# Designing a minibinder against a halobacterial BsuPI domain protein

The target is an intracellular proteinase inhibitor BsuPI domain-containing protein from Halobacteria.

Target sequence: MDPSRGRRGADPLGEEYDPSVFSRGLDKLIPAAVARAVATVDVDTDRAVYGPGEPVTIRVTVENRLPLPIEVPIAEARVWGWAVDGLPEATDERTYEPTGGRTLELRAGESREYEHVWNGRVKRSGQRTTYEPLSRGDHEISAFLGTDPRKTASTTIRIR

Starting binder: MSSEEDELDVVFSVNDDGTLDITMSKEAYEARGRSPGTPVVKNKDGYTPHISSPEKARKMVEVLREAGVPLDRFRAIVREPV

Predicted complex (target, then binder):
């Protein structure tokens, strides 16, 4: 027993948990299948309309709405990712890192936000690889959480 | 097609006072680690961590239902306090 663990003040609101203690202890009361089901992903962008080649800020949000911590099993090399028109991060190889199996730990009610500034260009393969501005019109920005099956979300941007 | 072997091994029960019990086998409880400060009741069906906050219990039910977690896999009959 750690002597410094002397009695803490009682929880005056009747709450059962000290979040700092749960963060350190990795509370696993929620089964993996339930954790996969309740974790959500969403995506948005800083604007709805852009000029050709104008940078796009992509925000991906992963949330645990349960009032208990969860550990979400990740079945892929990436915990999360994004794509343009169904093509994964074709223009930004620096953000891709292969990883082994792991879990994503989310505290009770935690909303975790990931942000990437994309230069608005897509990779074109041919004799040479080039990066071209996204064409005019509507395009889909999608995000995924690397569960099995994947959880996905999407939003639309327009290039004028 | 889904694998159900490891998905749900717990029973959620909403008590008459609006609190929530989470019943699981001893092995399942020990494998998941202990939540500090959560009271535990041992019974013939295993170990039952108790969520004493009715607000947390209602929130858990709401989130589980929205996520499509089948309640027929929980022996929990979720009854909201009146």

All structures and binding effects here are inferred by computation; none has been measured.

## Trial 1: E4S

E4S is computed to be favorable and becomes the incumbent. Neither Glu nor Ser at this binder loop position holds a steady target contact. The pose shifts, and binder Arg32 gains a hydrogen bond to the backbone of target Lys28 while losing contact with target Pro31. The benefit is probably indirect.

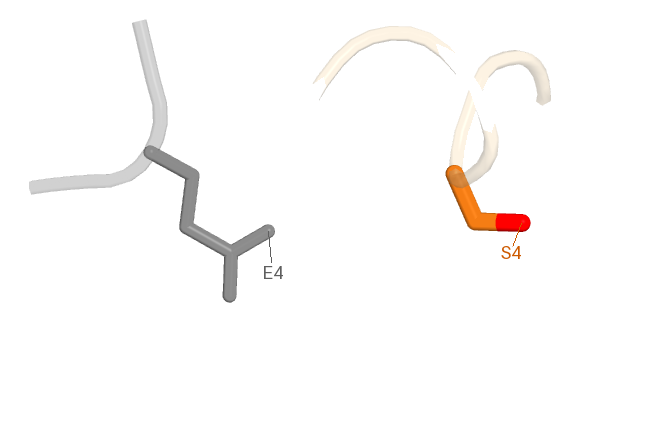
E4S, with the old binder laid onto the new pose, the old side chain gray and the new one orange; target residues, blue in these close-ups, are too distant to be drawn. In every panel, a dashed line is a polar contact in that particular model; a bond that most other predictions lack is treated as absent in the text.

## Trial 2: R32L and K59S

With R32L and K59S, the modelled interaction gets much weaker. In the incumbent, Arg32 in helix 1 hydrogen-bonds to target Lys28 and lies against Lys28 and Leu29, while Lys59 in helix 2 rests on target Pro67. The variant cannot be placed reliably. Leucine's lack of a side-chain hydrogen-bond donor may matter, but either swap could be responsible.

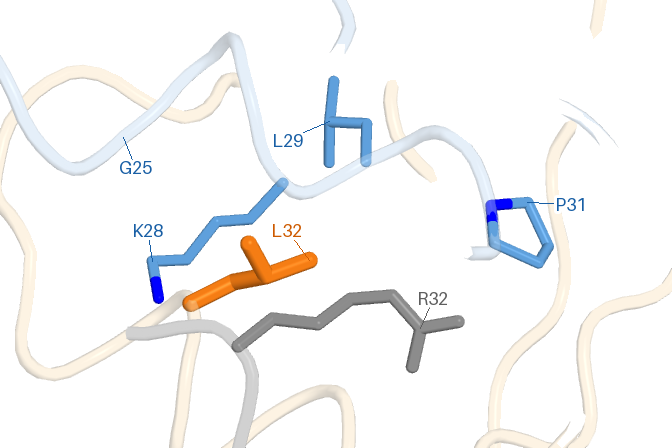
R32L laid onto the earlier pose, with target Gly25, Lys28, Leu29 and Pro31.

## Trial 3: V10Q and S35L

V10Q with S35L is inferior by the score. Of these binder loop residues, Val10 touches target Pro31 and Ser35 has no steady partner. The new pose is uncertain. Polar glutamine may suit the proline ring less well than valine does, though the swaps cannot be separated.

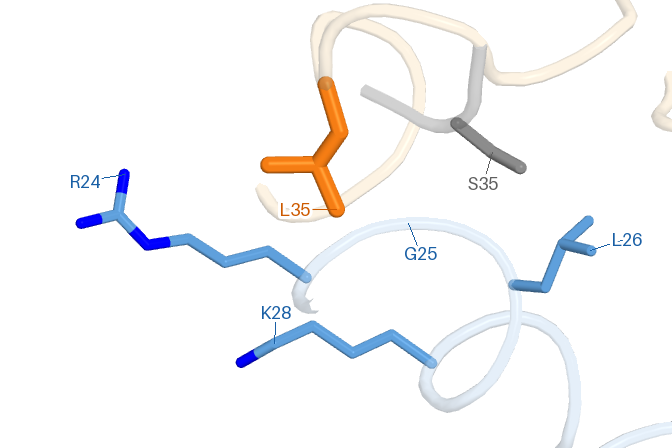
S35L laid onto the earlier pose, beside target Arg24, Gly25, Leu26 and Lys28.

## Trial 4: L64T

L64T is expected to reduce affinity. Binder Leu64, in helix 2, only grazes target Val34, Val38 and Leu66, and threonine yields no dependable pose. A shorter, more polar side chain probably serves this hydrophobic patch poorly.

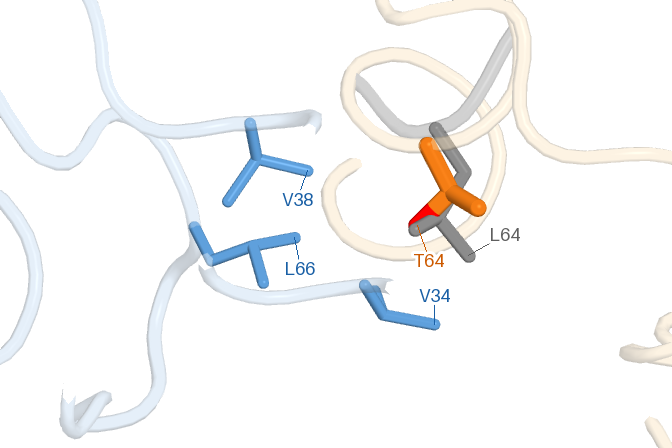
L64T laid onto the earlier pose, facing target Val34, Val38 and Leu66.

## Trial 5: P36K and K59G

P36K plus K59G is computed to be unfavorable. The pose moves, and binder loop residue 36 trades a glancing contact with target Val21 for equally faint ones with Ser23 and Leu26. Binder Gly59 avoids the like-charge encounter with target Arg65 but gives up the contact with target Pro67. Glycine may also loosen helix 2.

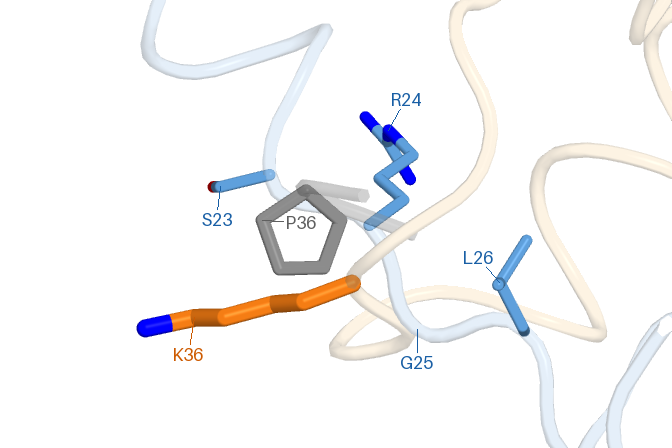
P36K, with the old binder laid onto the new pose, near target Ser23, Arg24, Gly25 and Leu26.

## Trial 6: R32D and K56L

The modelled interaction weakens with R32D and K56L. In a shifted pose, binder Asp32 still touches target Lys28 and Leu29, and Leu56 in helix 2 keeps the contact with target Pro67. The hydrogen bond to the Lys28 backbone disappears. That is a plausible cause, since aspartate cannot donate to a carbonyl as arginine can.

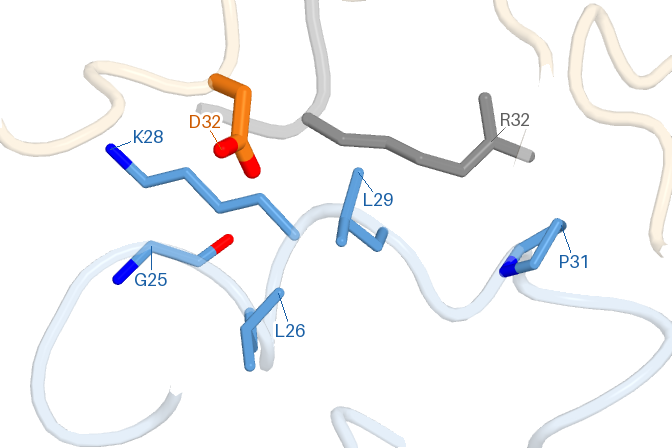
R32D with target Gly25, Leu26, Lys28, Leu29 and Pro31.

## Trial 7: R32Y and I51Q

R32Y with I51Q is far inferior by the score, and no trustworthy pose emerges. The pair removes the binder's hydrogen-bonding arginine and puts a polar group in strand 4, where Ile51 meets target Leu68. Every replacement of Arg32 so far has lost, but always alongside another swap, so the evidence for arginine is only suggestive.

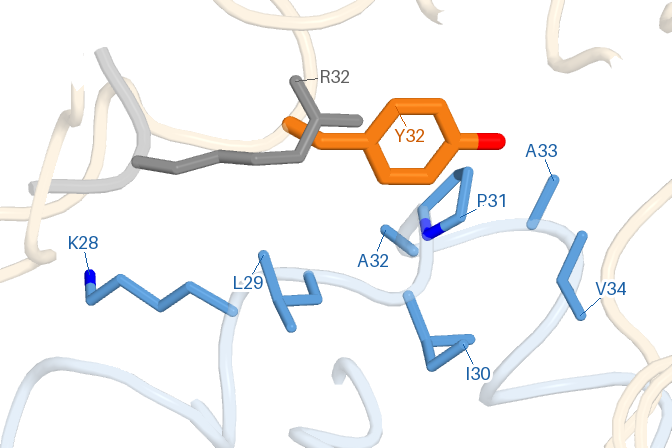
R32Y laid onto the earlier pose, near target Lys28, Leu29, Ile30 and Pro31.

## Trial 8: S35F

S35F is expected to enhance affinity and joins E4S in the incumbent. Where binder Ser35 had no lasting contact, phenylalanine settles against target Gly25, Leu26 and Leu29 as the pose adjusts. The ring probably buries the two leucines, with glycine leaving room for a close approach. Leucine here lost in trial 3, but V10Q confounds that comparison.

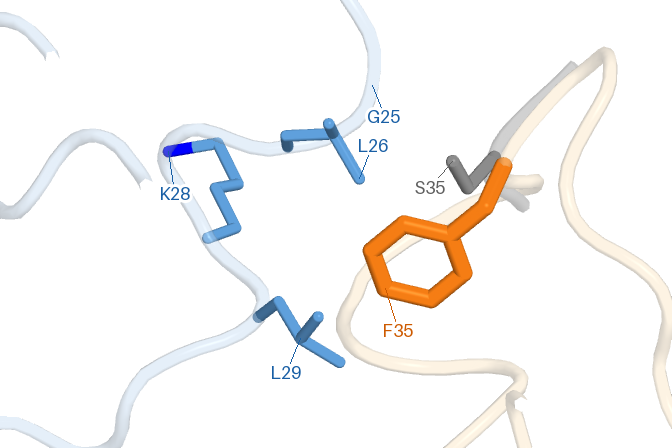
S35F, with the old binder laid onto the new pose, beside target Gly25, Leu26, Lys28 and Leu29.

## Trial 9: E7D and P49I

With E7D and P49I the modelled interaction gets stronger, and both are kept. Binder loop residue 7 has no steady contact before or after. In strand 4, Ile49 touches target Leu29 as proline did. The pose shifts, bringing binder Met24 onto Leu29 and taking binder Phe12 off target Val34. Better enclosure of Leu29 could explain the gain, but neither swap is tested alone.

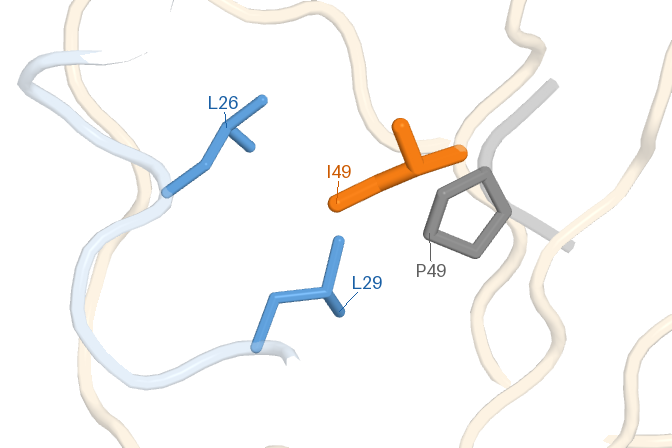
P49I next to target Leu26 and Leu29.

## Trial 10: V69F

V69F is computed to be strongly unfavorable. Binder Val69, in a loop, touches target Val34. Phenylalanine reaches both Val34 and Pro31, but in a different pose. The ring may be too bulky for the original arrangement, so an added contact need not mean a better fit.

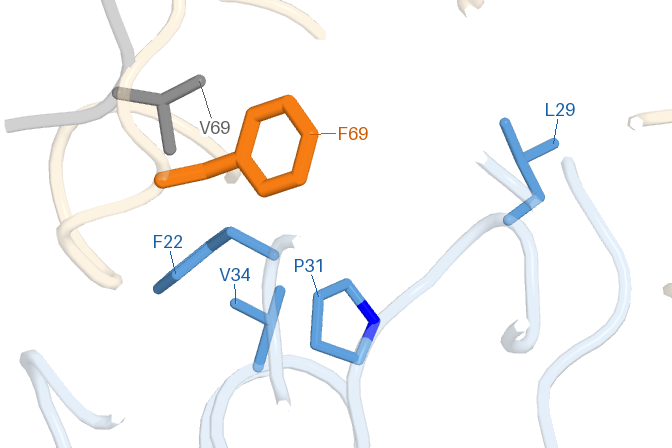
V69F, with the old binder laid onto the new pose, among target Phe22, Leu29, Pro31 and Val34.

## Trial 11: T38F and L64F

T38F and L64F together are superior by the score and enter the incumbent. Binder Phe38, in a loop, keeps threonine's contact with target Leu26 while offering more nonpolar surface. Binder Phe64 sits firmly against target Val34, Val38 and Leu66, which leucine only brushed, and binder Leu8 also gains contact with Val34. Filling this patch fits the loss seen with L64T, although the credit belongs to the pair.

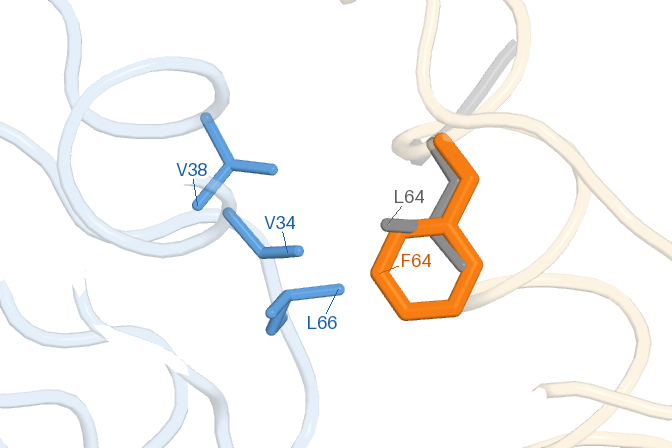
L64F against target Val34, Val38 and Leu66.

## Trial 12: F35W and M60K

F35W with M60K is expected to reduce affinity sharply, and the pose becomes unreliable. Tryptophan may overfill the binder's Phe35 site on target Gly25, Leu26 and Leu29. Lysine, meanwhile, brings a charge into helix 2 where Met60 covers nonpolar target Leu66, Pro67 and Leu68. Either could account for the drop.

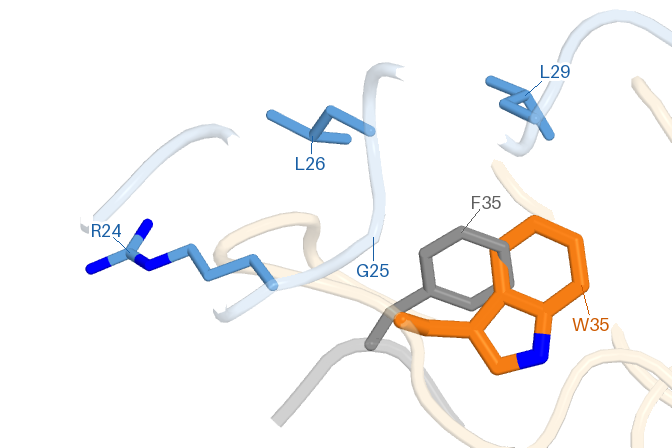
F35W laid onto the earlier pose, with target Arg24, Gly25, Leu26 and Leu29.

## Trial 13: I22L and V63L

I22L and V63L make the modelled interaction far weaker. Binder Ile22, in strand 2, touches target Leu29, while Val63 in helix 2 nestles against target Val38, Arg65 and Leu66. No convincing pose is found for the variant. Both swaps preserve hydrophobicity but remove beta-branching, suggesting that shape matters at one or both sites.

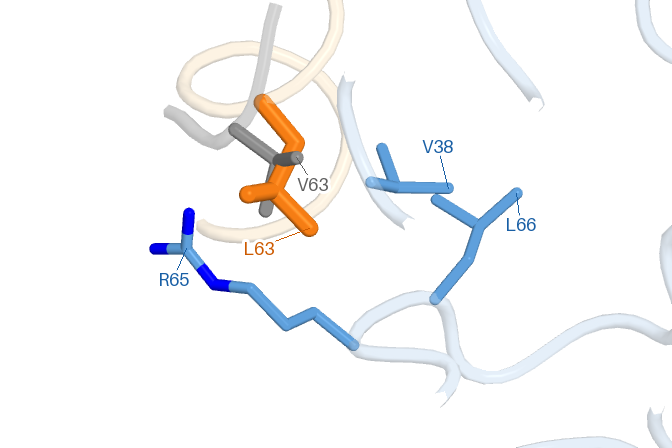
V63L beside target Val38, Arg65 and Leu66.

## Trial 14: F35D and F38T

F35D with F38T is heavily unfavorable in the computation. The binder rings that covered target Leu26 and its neighbors give way to polar groups that merely skim target Phe22. In the shifted pose, binder Leu8 leaves target Val34, and binder Arg32 touches target Leu29 but loses a hydrogen bond to its backbone. This target surface appears to want nonpolar cover.

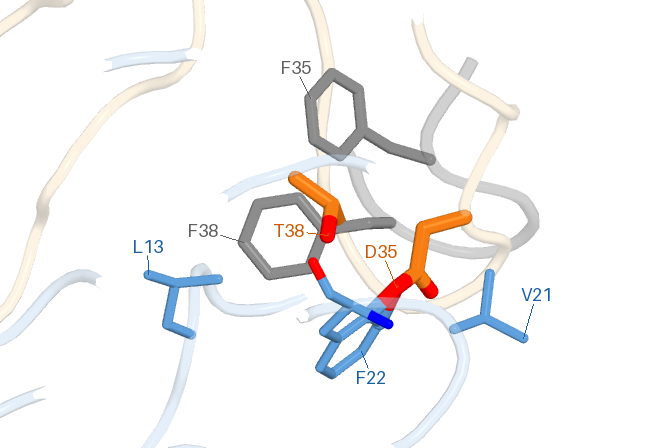
F35D and F38T, with the old binder laid onto the new pose, near target Leu13, Val21 and Phe22.

## Trial 15: D9F

D9F is much inferior by the score. Binder Asp9, in a loop, grazes target Pro31, whereas phenylalanine finds no steady partner, and neighboring Leu8 loses target Val34. The loop may be disturbed, but these small contact changes do not explain so large a drop.

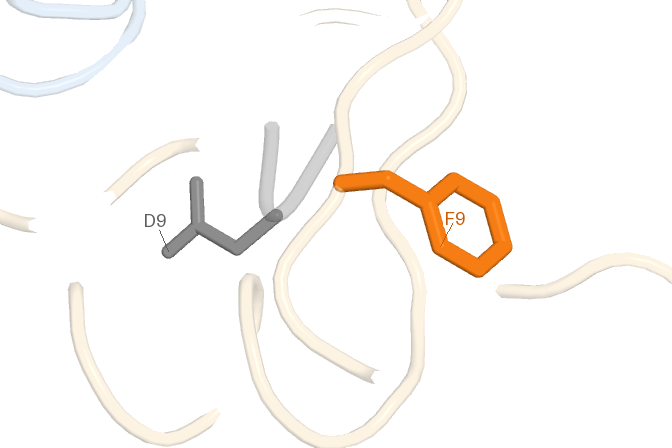
D9F, with the old binder laid onto the new pose and no target residue near enough to draw.

## What the predictions favor

The best design is the incumbent from trial 11, carrying E4S, E7D, S35F, T38F, P49I and L64F. It is far superior to the start by the score, and its interface is predicted with confidence.

Final binder: MSSSEDDLDVVFSVNDDGTLDITMSKEAYEARGRFPGFPVVKNKDGYTIHISSPEKARKMVEVFREAGVPLDRFRAIVREPV

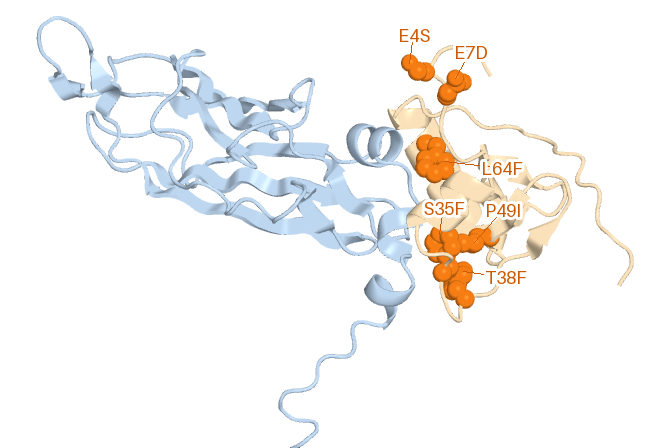
The final complex, with the target pale blue, the binder pale orange and side chains that differ from the start as orange spheres.

The predictions favor nonpolar cover over two parts of the target. Around target Leu26 and Leu29, the binder uses aromatic Phe35 and Phe38 with aliphatic Ile22, Met24 and Ile49, and Phe35 has the clearest individual support. Beside them, binder Arg32 hydrogen-bonds to the backbone of target Lys28 and Leu29 and seems worth keeping.

Across target Val34, Val38 and Leu66 to Leu68, the favored binder combines a large Phe64 and a flexible, nonpolar Met60 with compact Val63, Ala67 and Val69. Binder Leu8 and Val10 add contacts with target Val34 and Pro31, respectively. Acidic binder Glu62 and Glu66 form salt bridges with target Arg65, though neither was varied.

The predictions argue against polar or charged replacements on these hydrophobic patches, extra bulk at binder position 69 and phenylalanine at position 9. Even conservative swaps at binder positions 22 and 63 fare badly together. Large hydrophobic side chains seem to help where there is nonpolar target surface to cover and room to fit.